Engineer: The target is a bacterial CheW-like domain-containing protein.

Target sequence: MKKKITQTADVSDNIQLICFKLGAEEYGFDIMQIKEIMRYQKITPIPKAASFIEGVINLRGMVIPVIDLRKRFELPVDVNIKCRIIIAQVETKIVGLIIDDVTDIVMLPKTSILPSPKTVKGVEVEYLDGMADMERGLLLVLNLNRLLTAEEKGAIDESLERGKK

Starting binder: SPALSYLNRIERLMYRFLQDRLDDAGDDDEEGQERVRQMRRRTLRILLQFAREHGLEEEAAVYERMLAQ

Co-folded model of the target and the binder:
């Protein structure tokens, strides 16, 4: 008897999301890929790094590449906002993601995350798992594994090797 | 267990989030601190639901007691 056919692949019908702001819009990440949330820490530039890499930070002796999501999505960077850095696991890599602020941690039914149009609020659909219509507004659910192309993931590795020496 | 490991990570992130919100509210911002207390209760309900869904009975009992306070 195969119970897998009669059971969902996941015992939960819900997803837990960490919600955050970039400019006027709210986004979400699957919390299971998030390792840490940090207050602003000075970013150390890497000479000749790929342009999308803001630099590195030192987290307990570990050198972590940092990407500014506001810049990546071509959104305003308000120098007066005390931003946050989300430390995320992307496949085998740990990366830091600069965002404006963490707003909430929510649990939503997976069925409430609906497919998005090709572009939503300046974010290409390829970065999205979907959208959720929340009481406070639209939540853009980002897919961490799609934020970086295979080429960009390789560029991170090359930039980190240069930083070690 | 994988479920217990995930629960512990979610719990740590939620407590970091709550502490970050409490620090932003400051000591003399009673309305801000009340918002953080309400966020804490909702966070505990999320942890409780996760624990129940994954058969983590002892952890669920802890969260239930914390919600009763």
């Amino acid at each position: 008897m195969k119970k897998k056919i009669t059971q969902t692949a996941d015992v939960s019908d819900n997803i837990q999301l960490i919600c955050f702001k970039l400019g006027a819009e709210e986004y979400g990440f699957d919390i299971m890929q998030i390792k840490e949330i940090m207050r602003y820490q000075k970013i150390t530039p890497i000479p000749k790094a790929a342009s999308f890499i803001e630099g590195v930070i030192n987290l307990r002796g570990m050198v972590i590449p940092v990407i500014d999501l506001r810049k990546r999505f071509e959104l305003p960077v308000d120098v007066n906002i005390k931003c946050r850095i989300i430390i995320a696991q992307v496949e085998t890599k740990i990366v830091g993601l600069i965002i404006d602020d963490v707003t909430d941690i929510v649990m939503l039914p997976k069925t409430s995350i609906l497919p998005s149009p090709k572009t939503v609020k300046g974010v290409e659909v390829e970065y999205l798992d979907g959208m959720a219509d929340m009481e406070r507004g639209l939540l853009l659910v980002l897919n961490l594994n799609r934020l970086l192309t295979a080429e960009e993931k390789g560029a991170i590795d090359e930039s980190l090797e240069r930083g070690k020496k | 267990s994988p479920a217990l490991s995930y629960l512990n990570r979610i719990e740590r992130l939620m407590y970091r989030f709550l502490q970050d919100r409490l620090d932003d509210a400051g000591d003399d911002d009673e309305e801000g601190q009340e918002r953080v207390r309400q966020m804490r209760r909702r966070t505990l309900r999320i942890l409780l639901q996760f624990a129940r869904e994954h058969g983590l009975e002892e952890e669920a009992a802890v969260y239930e007691r914390m919600l009763a306070q």

Analyst: All structures and outcomes here are computed, not measured.

Engineer: Assuming the binder's R42F mutant were built, would it beat the starting design at binding the target?

Analyst: Probably not; it is predicted to fall short. R42, on the binder's second helix, forms a salt bridge with target D104 and hydrogen-bonds to the backbone of I105. Phenylalanine can do neither, which may explain the loss, though the mutant's placement is uncertain. R42 stays.

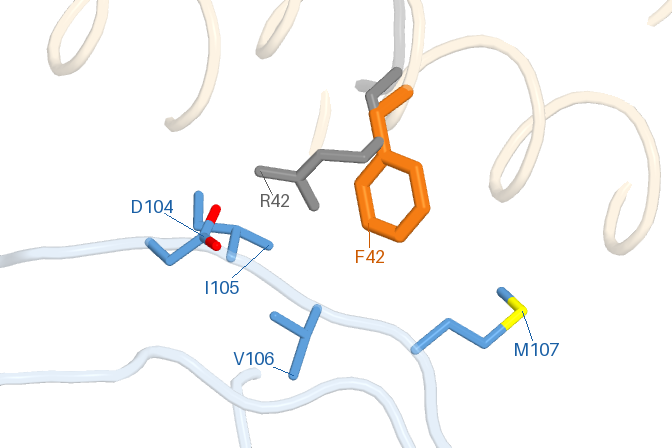
R42F overlaid on the earlier design's pose near target D104 and I105, with the old side chain gray, the new one orange and target residues blue. These views use one predicted model apiece and draw its polar contacts as dashes; the text follows the consensus of the predictions, so the two can differ.

Engineer: How would binding shift if the binder took on L13I, R21K and D24S?

Analyst: It is expected to weaken, so the starting design stands. On the first helix, L13 rests against target I31, I34, E36 and I37, while R21 pairs with target D101, and D24 with target R39 and R84. Serine would forfeit those last salt bridges, but with three mutations and no reliable structure, none can be singled out.

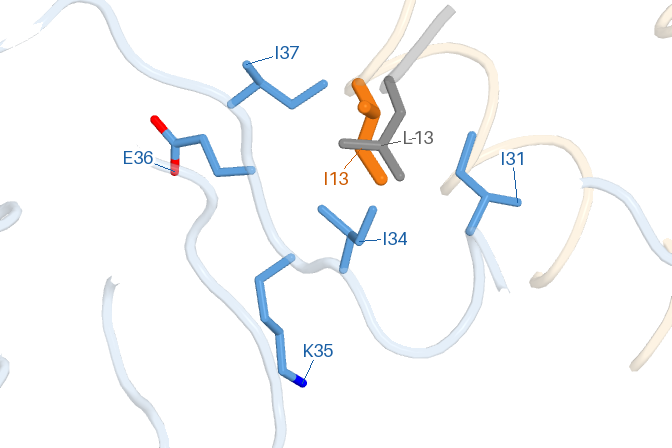
L13I beside target I31, I34, E36 and I37.

Engineer: Does R9H favour binding or disfavour it?

Analyst: The prediction favours it, making this the best design so far. On the first helix, R9 hydrogen-bonds to the backbone of target M32 but puts its positive charge near target K35. Histidine lies against M32 and bonds to the backbone of I31 and I34. Being shorter and mostly neutral, it plausibly fits this backbone while easing the repulsion.

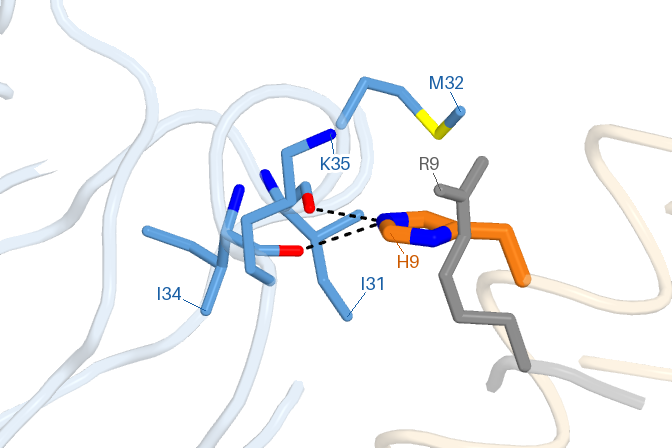
R9H with target I31, M32, I34 and K35.

Engineer: Say whether adding D20S, D24Y and H54Q hurts or helps binding.

Analyst: It hurts predicted binding badly, and the set is dropped. Binder D20 and D24 each form salt bridges with target R39 and R84, while H54 on the second helix only grazes target V11. The mutant cannot be placed reliably. Losing both negative charges is a plausible cause, but the individual effects are unresolved.

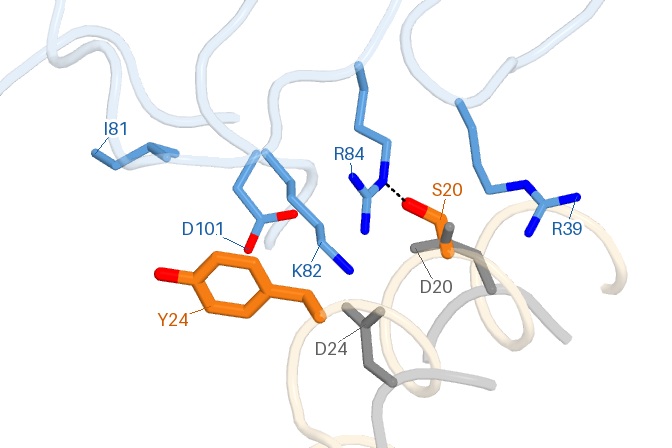
D20S and D24Y near target R39, R84 and D101.

Engineer: Could you check whether L13E gives the target a stronger partner than the best design so far?

Analyst: No, a much weaker one is predicted. Binder L13 nestles against target I31, I34 and E36. There is no dependable structure for the mutant, but glutamate would presumably bring a charge into a greasy patch beside another acid. Leucine stays.

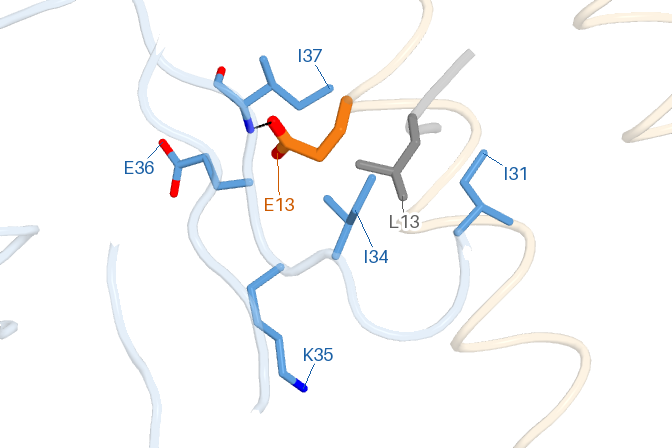
L13E among target I31, I34 and E36.

Engineer: If a mutant with I10M, M14V and R21K were built, would it beat the best design so far?

Analyst: Most likely, yes, by a wide predicted margin, and all three first-helix mutations carry forward. Binder M10 reaches target I31 as well as Q16, which isoleucine already touches. V14 keeps methionine's contact with target I105. K21, like arginine, pairs with target D101 and bonds to the backbone of V102. Better hydrophobic fit may contribute, though this mutant alone cannot divide the credit.

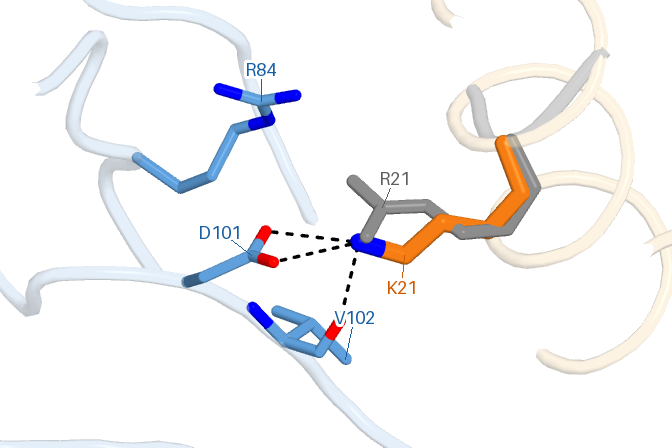
R21K with target R84, D101 and V102.

Engineer: How would binding shift with F17Y?

Analyst: It is predicted to weaken sharply, so F17 remains. This first-helix ring lies along the target strand from V102 through I105. Tyrosine touches I37 and V102 and hydrogen-bonds to the V102 backbone, but gives up T103, D104 and I105. Accommodating the hydroxyl seems to pull the ring off its broad seat.

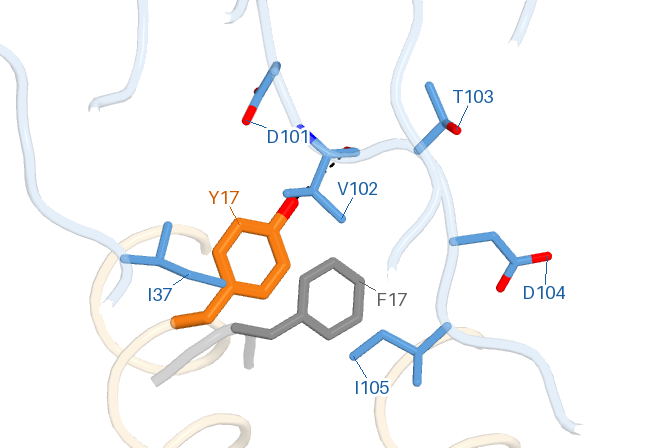
F17Y beside target I37 and V102 through I105.

Engineer: Does D24E favour binding or disfavour it?

Analyst: It strongly disfavours computed binding, and D24 is retained. Aspartate bridges to both target R39 and R84, whereas glutamate holds only R84. Binder D20 also loses its backbone hydrogen bond to R39. The charge is unchanged, so the extra length probably disturbs the network.

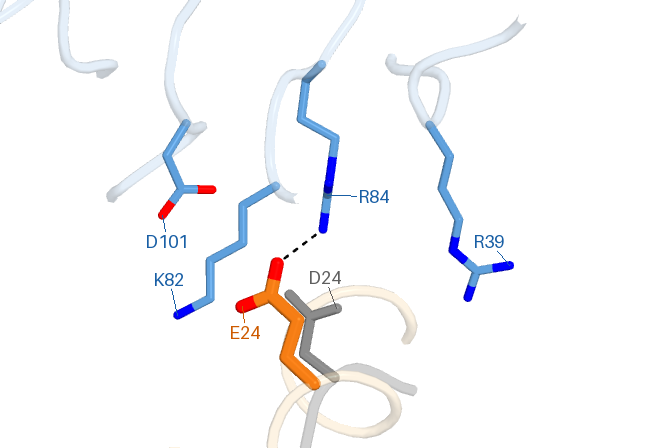
D24E near target R39, R84 and D101.

Engineer: Tell me whether H9V hurts or helps.

Analyst: It hurts modelled binding greatly, so histidine stays. Valine merely brushes target I34, losing the contact with M32 and the hydrogen bonds to the I31 and I34 backbone. A short, nonpolar side chain apparently has little to offer those backbone groups.

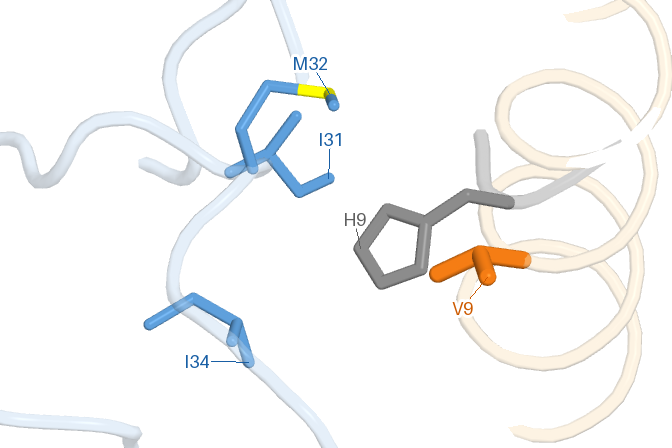
H9V with target I31, M32 and I34.

Engineer: Does H54Y give the target a stronger partner than the best design so far?

Analyst: No, it is expected to be far weaker and is set aside. Binder H54 skims target V11 and S12, while tyrosine sits more firmly against V11. Elsewhere, binder D23 gains a salt bridge with target R39. These contacts do not explain the drop.

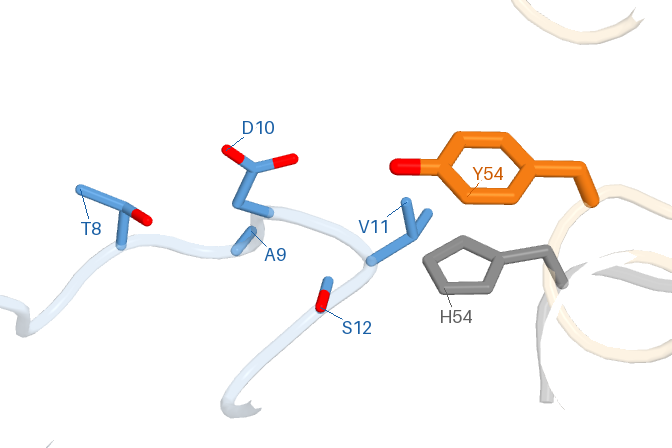
H54Y beside target V11 and S12.

Engineer: Assuming the D20E mutant were built, would it bind better than the best design so far?

Analyst: Probably not; the prediction puts it far behind, so D20 stays. Aspartate pairs with target R39 and R84 and makes a backbone hydrogen bond to R39. Glutamate keeps only the R84 salt bridge. Contacts shift elsewhere too: binder F17 trades target T103 and D104 for I37 and R84, and binder M10 leaves target Q16. The longer acid may push the helix out of position.

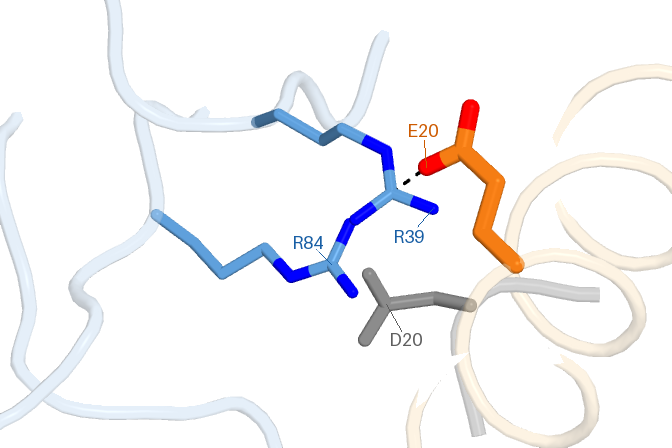
D20E with target R39 and R84.

Engineer: What would happen to binding if the binder took on D23T?

Analyst: It is predicted to weaken, and D23 is kept. Either residue at this first-helix position makes only glancing contact with target R39, so direct contacts say little. Aspartate's charge may attract that arginine from a distance, which neutral threonine cannot match.

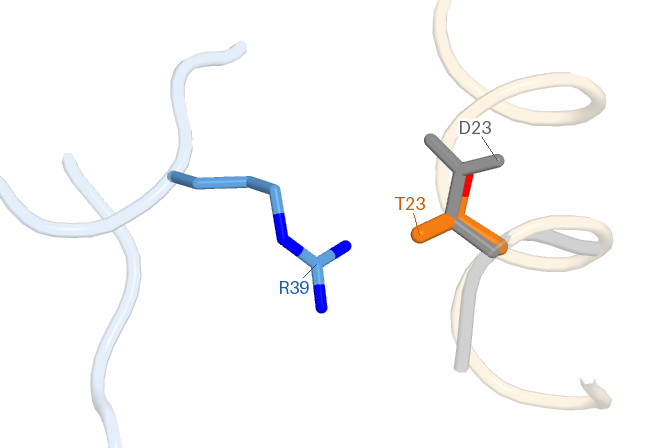
D23T near target R39.

Engineer: Is H9Y favourable or unfavourable for binding?

Analyst: Very unfavourable in the prediction, so H9 holds. Tyrosine contacts target M32, I34 and K35, and its hydrogen bonds go to the backbone of I34 and K35 instead of I31 and I34. Of the four residues seen here, only histidine bonds to I31, suggesting that its particular size and geometry matter.

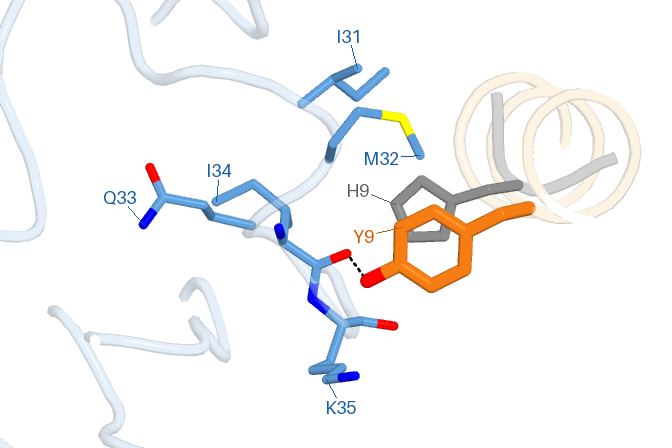
H9Y alongside target I31 through K35.

Engineer: Say whether L13F hurts or helps binding.

Analyst: It is computed to hurt a great deal, and leucine remains. In the best design so far, L13 touches target I18, I31 and I34. Phenylalanine keeps these and adds E36 and I37, so lost contacts are not the explanation. The rigid ring may simply be too bulky.

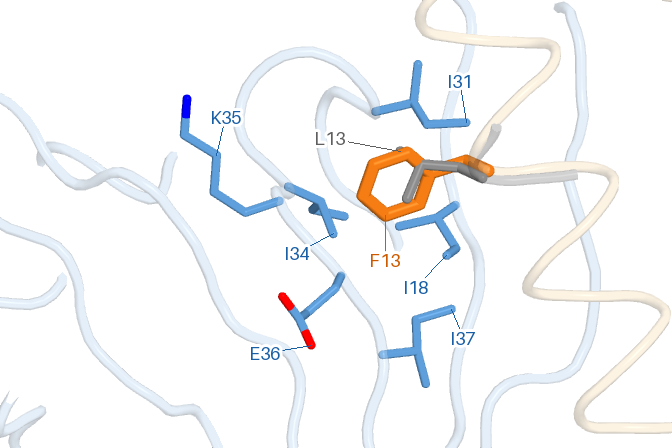
L13F among target I18, I31, I34, E36 and I37.

Engineer: Could you check whether V14M gives the target a stronger partner?

Analyst: No, a far weaker one by prediction, so valine stays. Both residues lean on target I105, and the contacts do not reveal why they differ. Because this reverses just one of the three mutations adopted together, it shows that V14 matters in this background, perhaps because a compact side chain lets the helix settle closer.

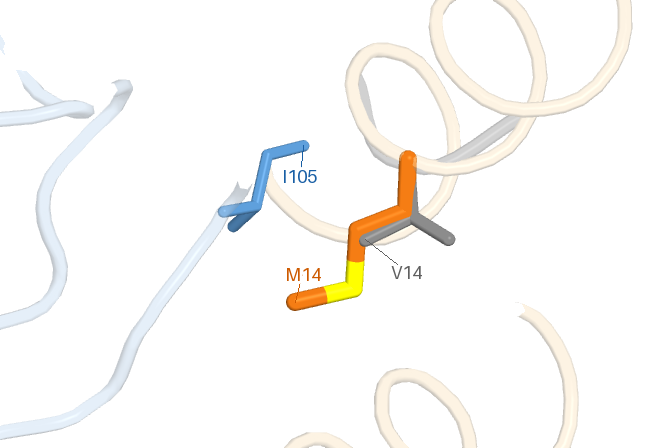
V14M beside target I105.

Engineer: If the Y6A mutant were built, would it beat the best design so far?

Analyst: Most likely, yes; predicted binding improves, and the mutation is kept. Near the start of the first helix, Y6 hydrogen-bonds to target Q16 and lies against Q16, I31 and M32. Alanine touches only M32. Fewer contacts do not explain a gain, though removing the ring may make room for binder M10, which now also reaches M32.

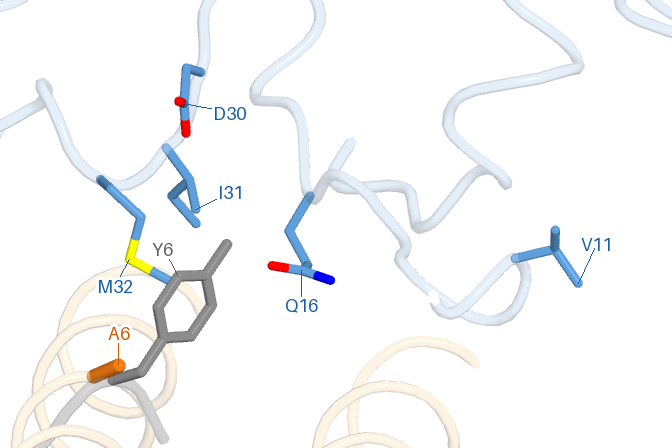
Y6A with target Q16, I31 and M32.

Engineer: Which design is best overall?

Analyst: The one carrying Y6A, R9H, I10M, M14V and R21K. It is predicted to bind far better than the start, and its interface is modelled with confidence.

Final sequence: SPALSALNHMERLVYRFLQDKLDDAGDDDEEGQERVRQMRRRTLRILLQFAREHGLEEEAAVYERMLAQ

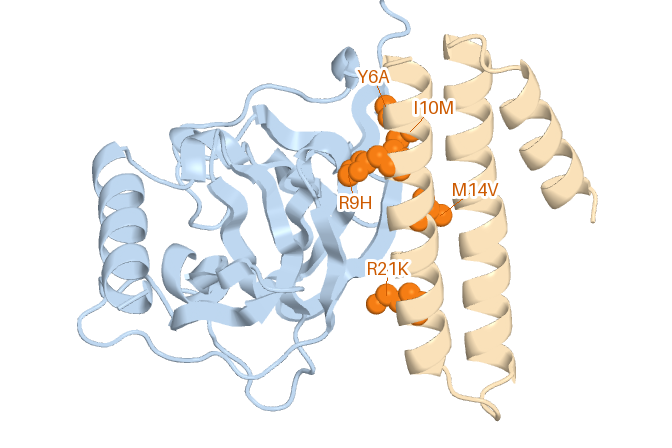
The whole final complex, with the target pale blue, the binder pale orange and side chains that differ from the start as orange spheres.

Engineer: What does this target want from a binder?

Analyst: The predictions favour a first helix with closely fitted hydrophobic side chains: M10 and L13 around target I31, compact V14 against target I105, and F17 along the target strand from V102 to I105. They prefer alanine to tyrosine at position 6, and histidine at 9 to bond with the backbone of target I31 and I34.

Further along that helix, they favour the short acids D20 and D24 facing target R39 and R84, with D23 nearby, and the best design has K21 opposite target D101. On the second helix, R42 engages target D104 and the I105 backbone. Binder I46 and Q49 cover target M107, and E53 bonds to target N14, although no mutant probes those three.

The predictions argue against charge or an aromatic ring at 13, methionine at 14, a hydroxyl on the ring at 17, longer acids at 20 or 24, valine or tyrosine at 9, phenylalanine at 42 and tyrosine at 54. Keeping a charge or adding contacts is not enough; the side chain's length and shape appear to matter as well.